# Substitutions in an antibody Fv modelled against the ANKHD1 KH domain

The target is the KH domain of human ankyrin repeat and KH domain-containing protein 1 (ANKHD1): RRSKKLSVPASVVSRIMGRGGCNITAIQDVTGAHIDVDKQKDKNGERMITIRGGTESTRYAVQLI

The starting binder is an antibody Fv with heavy and light variable domains: VH: EVQLVESGGGLIQPGGSLRLSCSASEFDFSKSDFTWVRQAPGKGLEWVSIIIGSDITDYADSVKGRFSISRDDSRNTLYLQMNSLRAEDTAVYYCARVEFTSTGGKQSAALDIWGQGTMVTVSS VL: QSALTQPPSASGSPGQSVTISCTGTRSDGGRYTRVSWYQQHPGKAPKLIISEDSKRPSGVPARFSGSKSGNRASLTVSGLQTEDEADYYCSSRPVFSLAIVFGTGTKVTVL

Modelled complex:
Amino acid sequence: RRSKKLSVPASVVSRIMGRGGCNITAIQDVTGAHIDVDKQKDKNGERMITIRGGTESTRYAVQLI
Amino acid sequence: EVQLVESGGGLIQPGGSLRLSCSASEFDFSKSDFTWVRQAPGKGLEWVSIIIGSDITDYADSVKGRFSISRDDSRNTLYLQMNSLRAEDTAVYYCARVEFTSTGGKQSAALDIWGQGTMVTVSS
Amino acid sequence: QSALTQPPSASGSPGQSVTISCTGTRSDGGRYTRVSWYQQHPGKAPKLIISEDSKRPSGVPARFSGSKSGNRASLTVSGLQTEDEADYYCSSRPVFSLAIVFGTGTKVTVL
Repeated sequence: RRSKKLSVPASVVSRIMGRGGCNITAIQDVTGAHIDVDKQKDKNGERMITIRGGTESTRYAVQLI
Repeated sequence: EVQLVESGGGLIQPGGSLRLSCSASEFDFSKSDFTWVRQAPGKGLEWVSIIIGSDITDYADSVKGRFSISRDDSRNTLYLQMNSLRAEDTAVYYCARVEFTSTGGKQSAALDIWGQGTMVTVSS
Repeated sequence: QSALTQPPSASGSPGQSVTISCTGTRSDGGRYTRVSWYQQHPGKAPKLIISEDSKRPSGVPARFSGSKSGNRASLTVSGLQTEDEADYYCSSRPVFSLAIVFGTGTKVTVL
């Protein structure tokens, strides 16, 4: 059981998400990880992506992002 | 009725290129994942390539660097660009929809919709 | 590309049962996901008959059943009918991979 957090520029979020979140959905289905993208920007204009699941699932999910 | 229909196969010389198309109807193409599977005459099924989401792709080692999978959601169409074709690429090419599930923490994939295939023959 | 091993053929008389095995190991010690099974009649596209090791899609007769124990998956066709004569393929995916692996295929003959 792991939680991995990534902070990414807002400009990158749409590429990671894909149209209608299709990339995030596909990555979750393939890896079994759960991925949450924070709605709020931080002080630097970045958004937090939280990936939860087993150690290998979260690592593979990060690799596919 | 849900449907996938392949086209673009034919006879080509070694070293040539072909682009296969796979047209979808009666389901939401944009929310689906897709794969290409081929079958040489008299042989078994061989995975070729997959696209998940909008642009996450992978390829069998035998075609990596020569084939490129892509999709156009506005046309409900999946593509396979095949370059540097070899005799061993001769096969019927199927497109299929991939359904991934993660039930009870166990993952699976199933190819639940298949086209009828298009024949590619690579011969001198 | 890795393959899952199936017997090349199996046969039975109408009304009998036929069981097809599907086994595989990875060279890196990793696991495979749950298995799906496909039926292919000559000249036709494959058709999904079992997903998630044992789940039958709508429209697939109850005489088709799947199971898995350890690294061996099995498809059983009970109450064998002449239309069950076809090639059967198992398929699975290496865990944490996008690749799809097919079995070597089994020709089922109805005697």

All structures and binding effects described here are computed, and none has been measured. Numbering is sequential along each chain. Binder residues are marked heavy or light, and residues with no chain name belong to the target.

The site is mostly helical. At one end, CDR-H2 surrounds N23: heavy S54 and heavy D55 hydrogen-bond to it, and heavy I56 lies against N23 and I27. Nearby, the framework residue heavy D73 forms a salt bridge with R19. In the middle, heavy I52 covers A26 and V30, heavy F100 rests on D29 and V30, and light R93 and heavy Q107 hydrogen-bond to the backbone of V30 and T31, respectively. At the other end, light F96 of CDR-L3 meets E56, S57 and Y60, while light L98 contacts V30 and L64 and bonds through its backbone to Y60.

## 1. Heavy I52L and heavy F100H

For the variant with heavy I52L and heavy F100H, we expect binding on par with that of the starting design. Leucine, an isomer of isoleucine, keeps the nonpolar contact with A26 and V30. Histidine offers D29 and V30 a flat ring as phenylalanine does, though a smaller and more polar one. Light L98 loses its contact with V30, but the preserved packing at both substituted positions may explain the similar result. The starting design is retained.

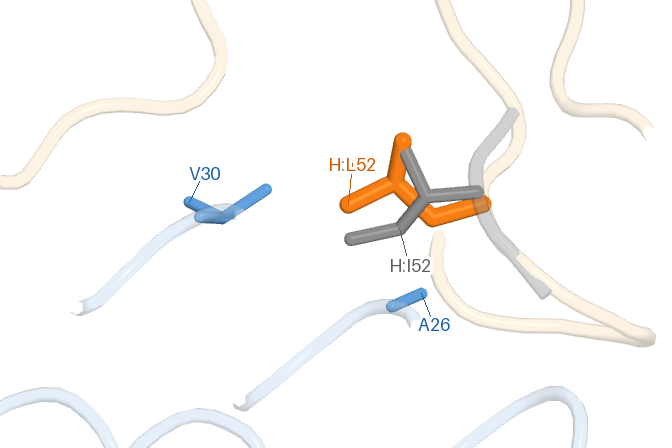
Heavy I52L beside A26 and V30, with the old side chain in gray, the new one in orange and target residues in blue. Each close-up shows one of several predicted models, with close polar atoms joined by dashes; a bond that most other predictions lack is treated as absent in the text.

## 2. Heavy G53N and heavy S54N

Carrying heavy G53N and heavy S54N, the binder is predicted to interact more weakly than the starting design. Heavy G53 originally skims C22, N23 and A26, and heavy S54 bonds to N23 through both backbone and side chain. The variant cannot be placed reliably on the target, so its contacts are unknown. This part of CDR-H2 may sit too close to the helix for larger residues. Neither substitution is kept.

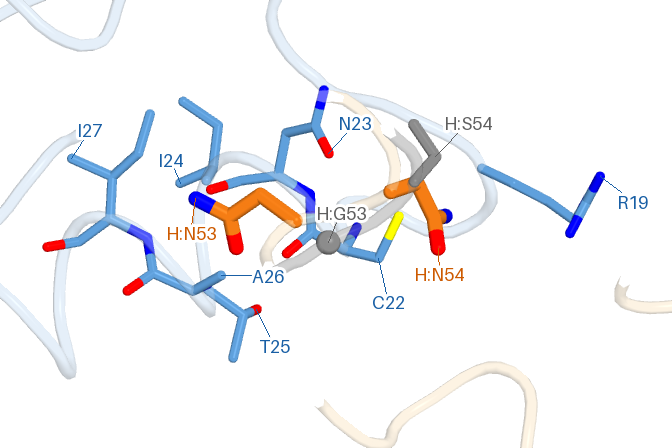
Heavy G53N and heavy S54N, superposed on the earlier design's pose, near target residues including C22, N23 and A26.

## 3. Heavy T101R, heavy S102A and light R34G

The design with heavy T101R, heavy S102A and light R34G is predicted to outperform the starting design. Heavy position 101 in CDR-H3 and light position 34 in CDR-L1 have no persistent target contact before or after, and heavy A102 loses the serine's marginal contact with G32. Elsewhere, heavy Q107 exchanges its hydrogen bond to the T31 backbone for packing against V30, T31 and G32.

The benefit may be indirect, perhaps through loop shape, and cannot be assigned to any one substitution. All three are carried forward in the best design so far.

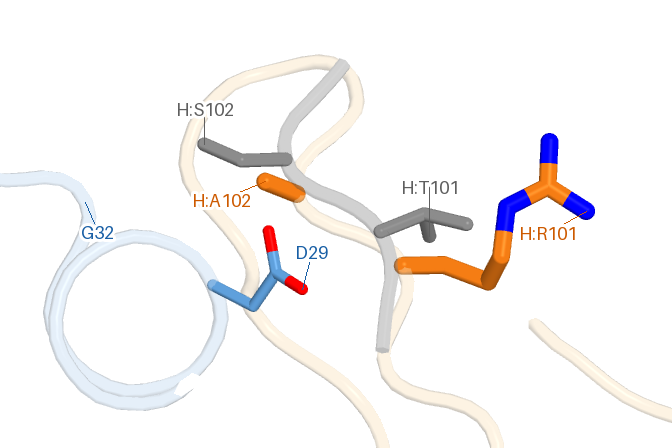
Heavy T101R and heavy S102A with target residues D29 and G32.

## 4. Heavy G53Q, heavy Q107T and light F96R

Here heavy G53Q, heavy Q107T and light F96R greatly lower predicted binding relative to the best design so far. No dependable bound arrangement emerges, leaving only the earlier contacts as a guide. Glutamine adds bulk where heavy G53 approaches C22, N23 and A26. Threonine may be too short to follow heavy Q107 along V30, T31 and G32, and arginine removes the aromatic ring that light F96 lays against E56, S57 and Y60. Any of these could contribute, and all are dropped.

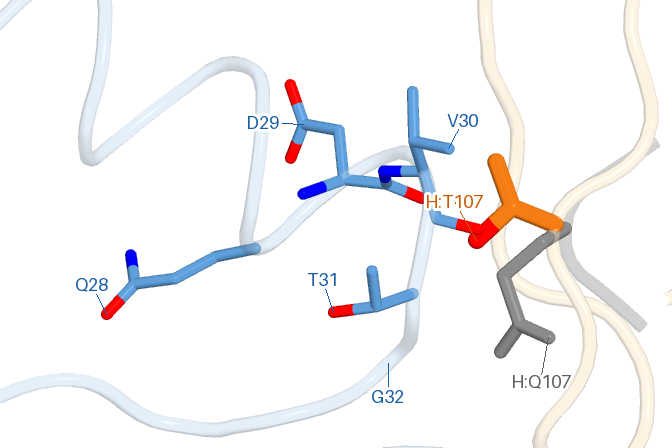
Heavy Q107T, superposed on the earlier design's pose, beside the target segment from Q28 to G32.

## 5. Light S97F and light L98I

With light S97F and light L98I introduced, predicted affinity falls far below that of the best design so far. Light S97 only grazes Y60, whereas light L98 spans V30 and L64 and bonds through its backbone to Y60. The variant's placement is uncertain. Phenylalanine may crowd the loop, or isoleucine, which branches closer to the backbone, may fit the nonpolar patch less well than leucine. The pair is discarded.

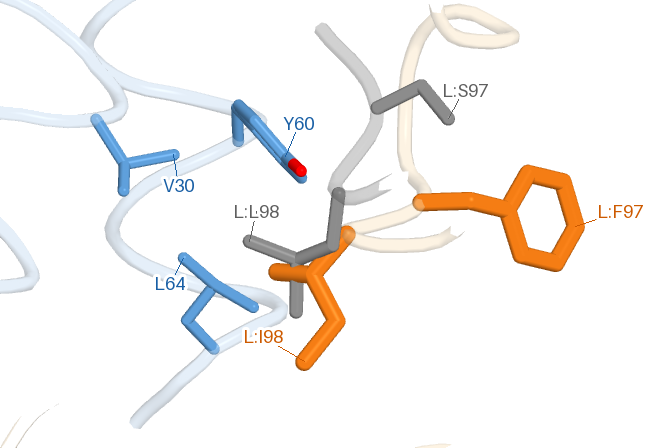
Light S97F and light L98I with target residues V30, Y60 and L64.

## 6. Heavy S54H and light S97V

For the variant with heavy S54H and light S97V, we expect much weaker binding than for the best design so far. Histidine replaces the small hydroxyl side chain that bonds to N23, and valine puts a branched, nonpolar group near Y60. No trustworthy model of the complex is obtained. Disrupted bonding to N23 is a plausible cause, but the light-chain change could also matter, and neither is adopted.

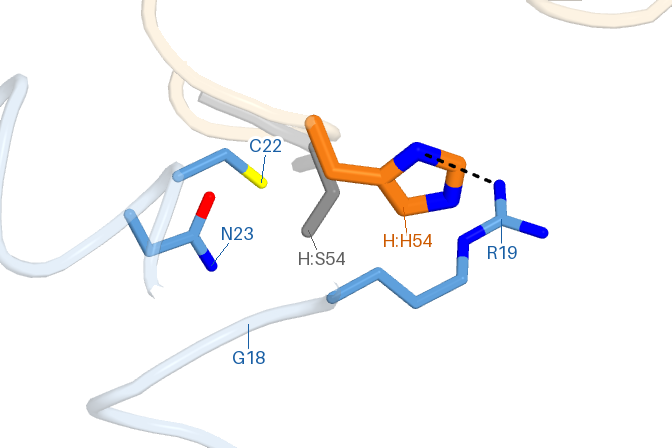
Heavy S54H with target residues G18, R19, C22 and N23.

## 7. Light L98R

Carrying light L98R, the binder forms a far weaker predicted interaction than the best design so far. This substitution is made alone, so the loss can be assigned to it. Although the new contacts cannot be established, the leucine's partners, V30 and L64, are both hydrocarbon side chains. Arginine would probably have to shed water there without finding an opposite charge in return. Light L98 stays.

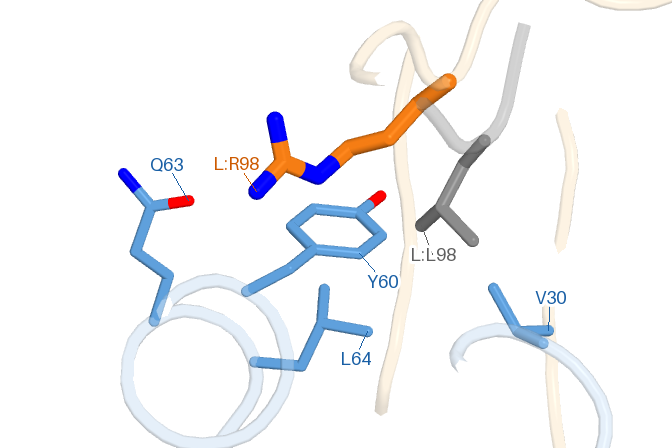
Light L98R, superposed on the earlier design's pose, with target residues V30, Y60, Q63 and L64.

## 8. Heavy D33N

Assessed alone, heavy D33N gives a binder predicted to outperform the best design so far. This CDR-H1 residue only brushes A26 as either aspartate or asparagine, and light F96 loses its contact with S57, so the contacts do not explain the gain. Asparagine preserves the size of aspartate while removing its charge, which may make the position less costly to shield from water. Heavy D33N joins the substitutions from design 3.

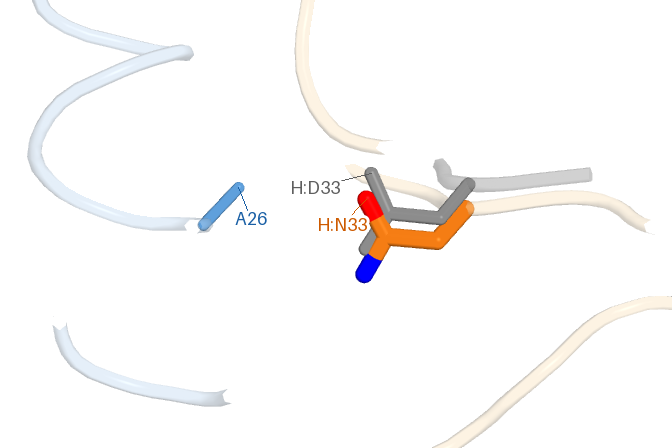
Heavy D33N beside target residue A26.

## 9. Heavy N33E, heavy Q107F and light S97R

Here heavy N33E, heavy Q107F and light S97R sharply lower computed binding compared with the best design so far, and leave the binding geometry unresolved. Glutamate restores a negative charge near A26, possibly undoing the benefit of design 8. Phenylalanine puts a rigid ring where the flexible heavy Q107 now runs from D29 to G32, and arginine adds bulk and charge near Y60. Their effects cannot be separated, and none is kept.

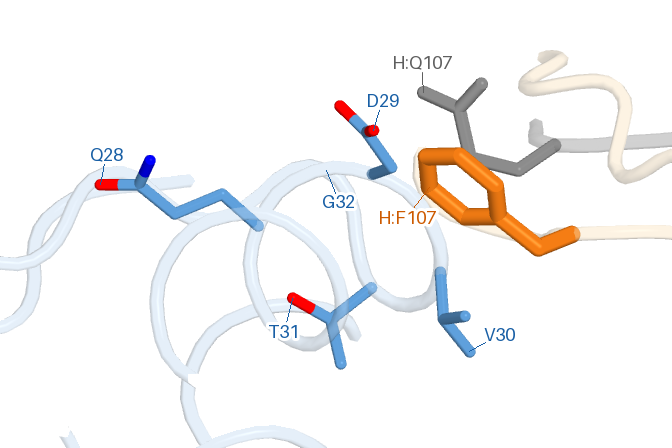
Heavy Q107F beside the target segment from Q28 to G32.

## 10. Heavy D55H, light F96R and light L98Y

With heavy D55H, light F96R and light L98Y introduced, modelled affinity drops steeply from that of the best design so far. Each replaces a contacting residue: heavy D55 bonds to N23, light F96 lies against E56 and Y60, and light L98 covers V30 and L64. The variant has no well-defined bound position, perhaps because both ends of the interface are disturbed together. The design is set aside.

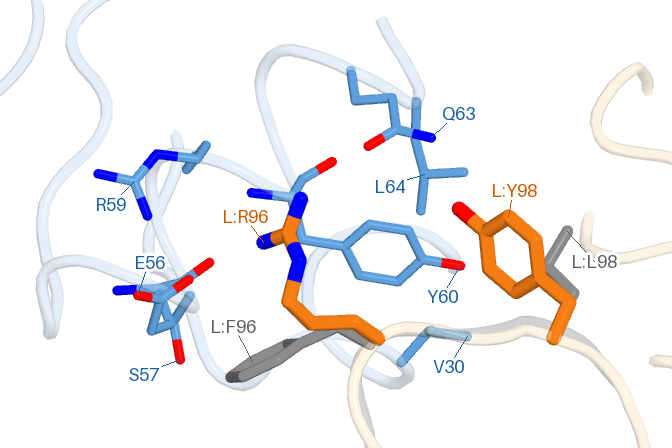
Light F96R and light L98Y, superposed on the earlier design's pose, with target residues including V30, E56, Y60 and L64.

## 11. Heavy I52L and light S97D

For the variant with heavy I52L and light S97D, we expect weaker binding than for the best design so far. Heavy L52 keeps V30 but loses A26, and heavy Q107 no longer rests on T31 and G32. In exchange, light D97 bonds through its backbone to Y60, and light F96 regains S57.

Heavy I52L also appears in design 1 with little net effect, so the new negative charge could be responsible. However, the leucine keeps its A26 contact in that design, so either substitution may contribute here. Both are dropped.

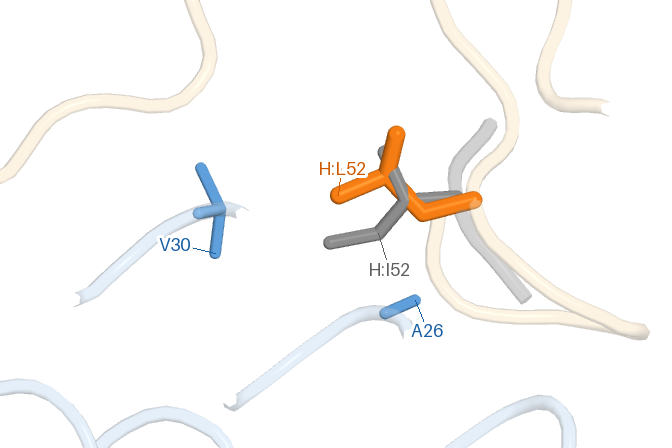
Heavy I52L with target residues A26 and V30.

## 12. Heavy I52F and heavy S54H

Carrying heavy I52F and heavy S54H, the binder is predicted to interact far more weakly than the best design so far. Rings replace both the isoleucine over A26 and V30 and the serine bonded to N23, and the new contacts are indeterminate. Together with designs 2, 4 and 6, this suggests that CDR-H2 has little spare room, although none of these isolates a single change. The loop is left as it is.

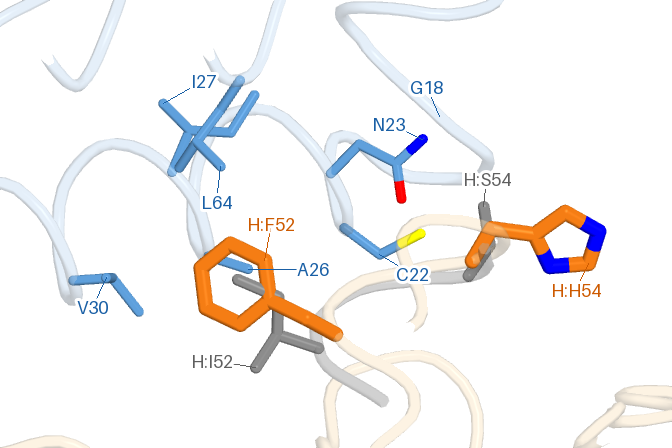
Heavy I52F and heavy S54H with target residues including C22, N23, A26, I27 and V30.

## 13. Light R93D

The light R93D design is predicted to underperform the best design so far. Arginine hydrogen-bonds to the backbone of V30, whereas aspartate makes no lasting target contact. The likely reason is that aspartate is much shorter and cannot donate a hydrogen bond to a backbone carbonyl, though the charge reversal may also count. Light R93 is retained.

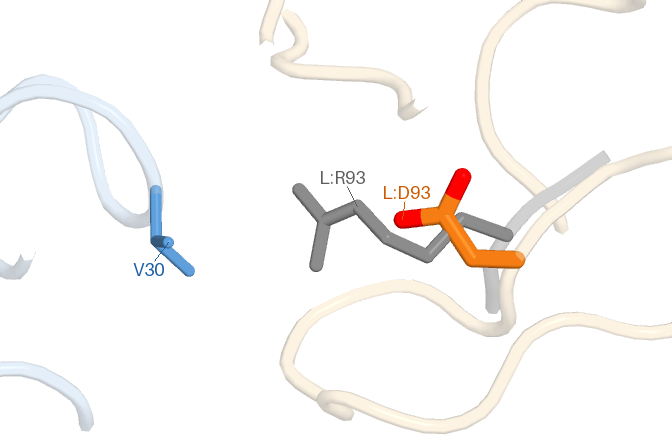
Light R93D beside target residue V30.

## 14. Heavy E99I and heavy F100H

Here heavy E99I and heavy F100H raise predicted binding above that of the best design so far. Heavy position 99 has no stable target contact in either form, and heavy H100 keeps a ring against D29 and V30. Heavy Q107 recovers its hydrogen bond to the T31 backbone while losing contact with D29 and V30, and heavy I52 loses V30.

Heavy F100H brings no evident gain in design 1, which hints that removing the glutamate helps, but neither substitution is tested alone. Both are carried forward.

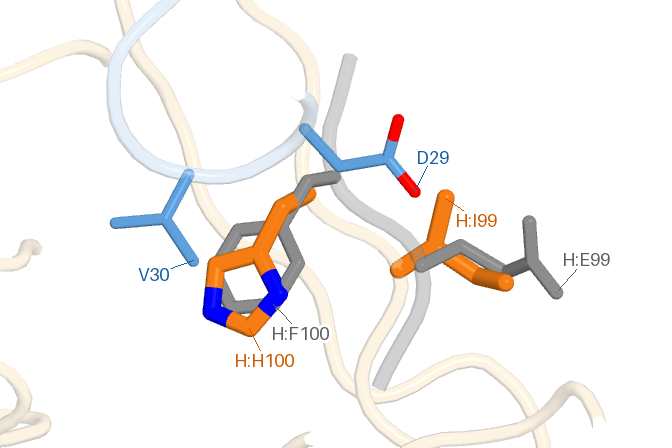
Heavy E99I and heavy F100H with target residues D29 and V30.

## 15. Light V95L

With light V95L introduced, predicted affinity holds about level with that of the best design so far. Valine makes only a glancing contact with E56, and leucine makes no consistent contact, suggesting that this side chain contributes little to the interface. The substitution is not adopted.

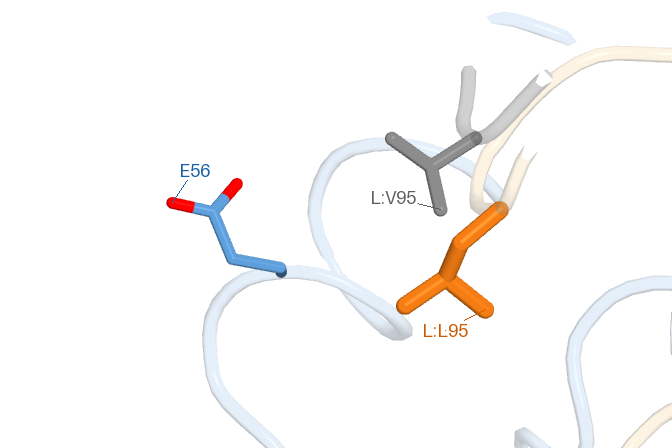
Light V95L beside target residue E56.

## The final design

The best design overall is design 14, which carries heavy D33N, E99I, F100H, T101R and S102A together with light R34G: VH: EVQLVESGGGLIQPGGSLRLSCSASEFDFSKSNFTWVRQAPGKGLEWVSIIIGSDITDYADSVKGRFSISRDDSRNTLYLQMNSLRAEDTAVYYCARVIHRATGGKQSAALDIWGQGTMVTVSS VL: QSALTQPPSASGSPGQSVTISCTGTRSDGGRYTGVSWYQQHPGKAPKLIISEDSKRPSGVPARFSGSKSGNRASLTVSGLQTEDEADYYCSSRPVFSLAIVFGTGTKVTVL

It is predicted to bind far better than the starting design, and its interface is modelled with moderate confidence. Compared with the start, light R31 gains a salt bridge with E56, light S97 bonds through its backbone to Y60, and light F96 contacts R59 in place of S57. The salt bridge from heavy D73 to R19 is no longer seen.

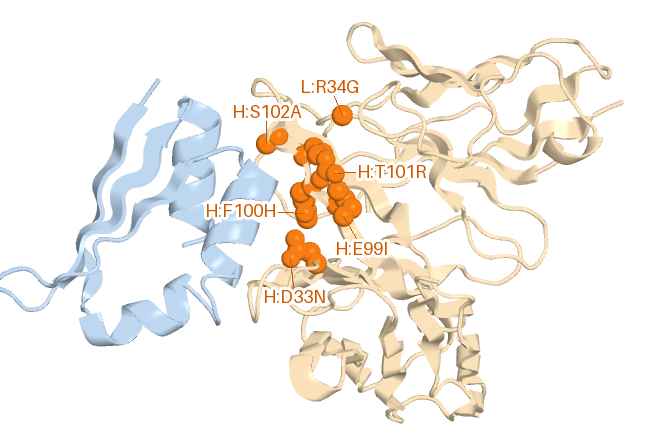
The final complex, with the target in pale blue, the binder in pale orange and side chains that differ from the start as orange spheres.

## What the target wants from a binder

Around N23, the predictions favor a compact CDR-H2, with glycine at heavy 53, hydrogen-bonding serine and aspartate at heavy 54 and 55, and aliphatic side chains at heavy 52 and 56. Along D29 to T31, they favor a flat ring at heavy 100 and long hydrogen-bond donors that reach the target backbone, namely heavy Q107 and light R93. Toward Y60 and L64, they favor an aromatic residue at light 96, serine at light 97 and leucine at light 98. The evidence is most direct for light R93 and light L98, where single substitutions weaken predicted binding. The other preferences rest on modelled contacts and combined changes.

The predictions argue against extra bulk in CDR-H2, charge against V30 and L64, and aspartate at light 93. The favored designs preserve the main contacts and adjust the residues around them, notably by placing neutral side chains at heavy 33 and, less certainly, heavy 99.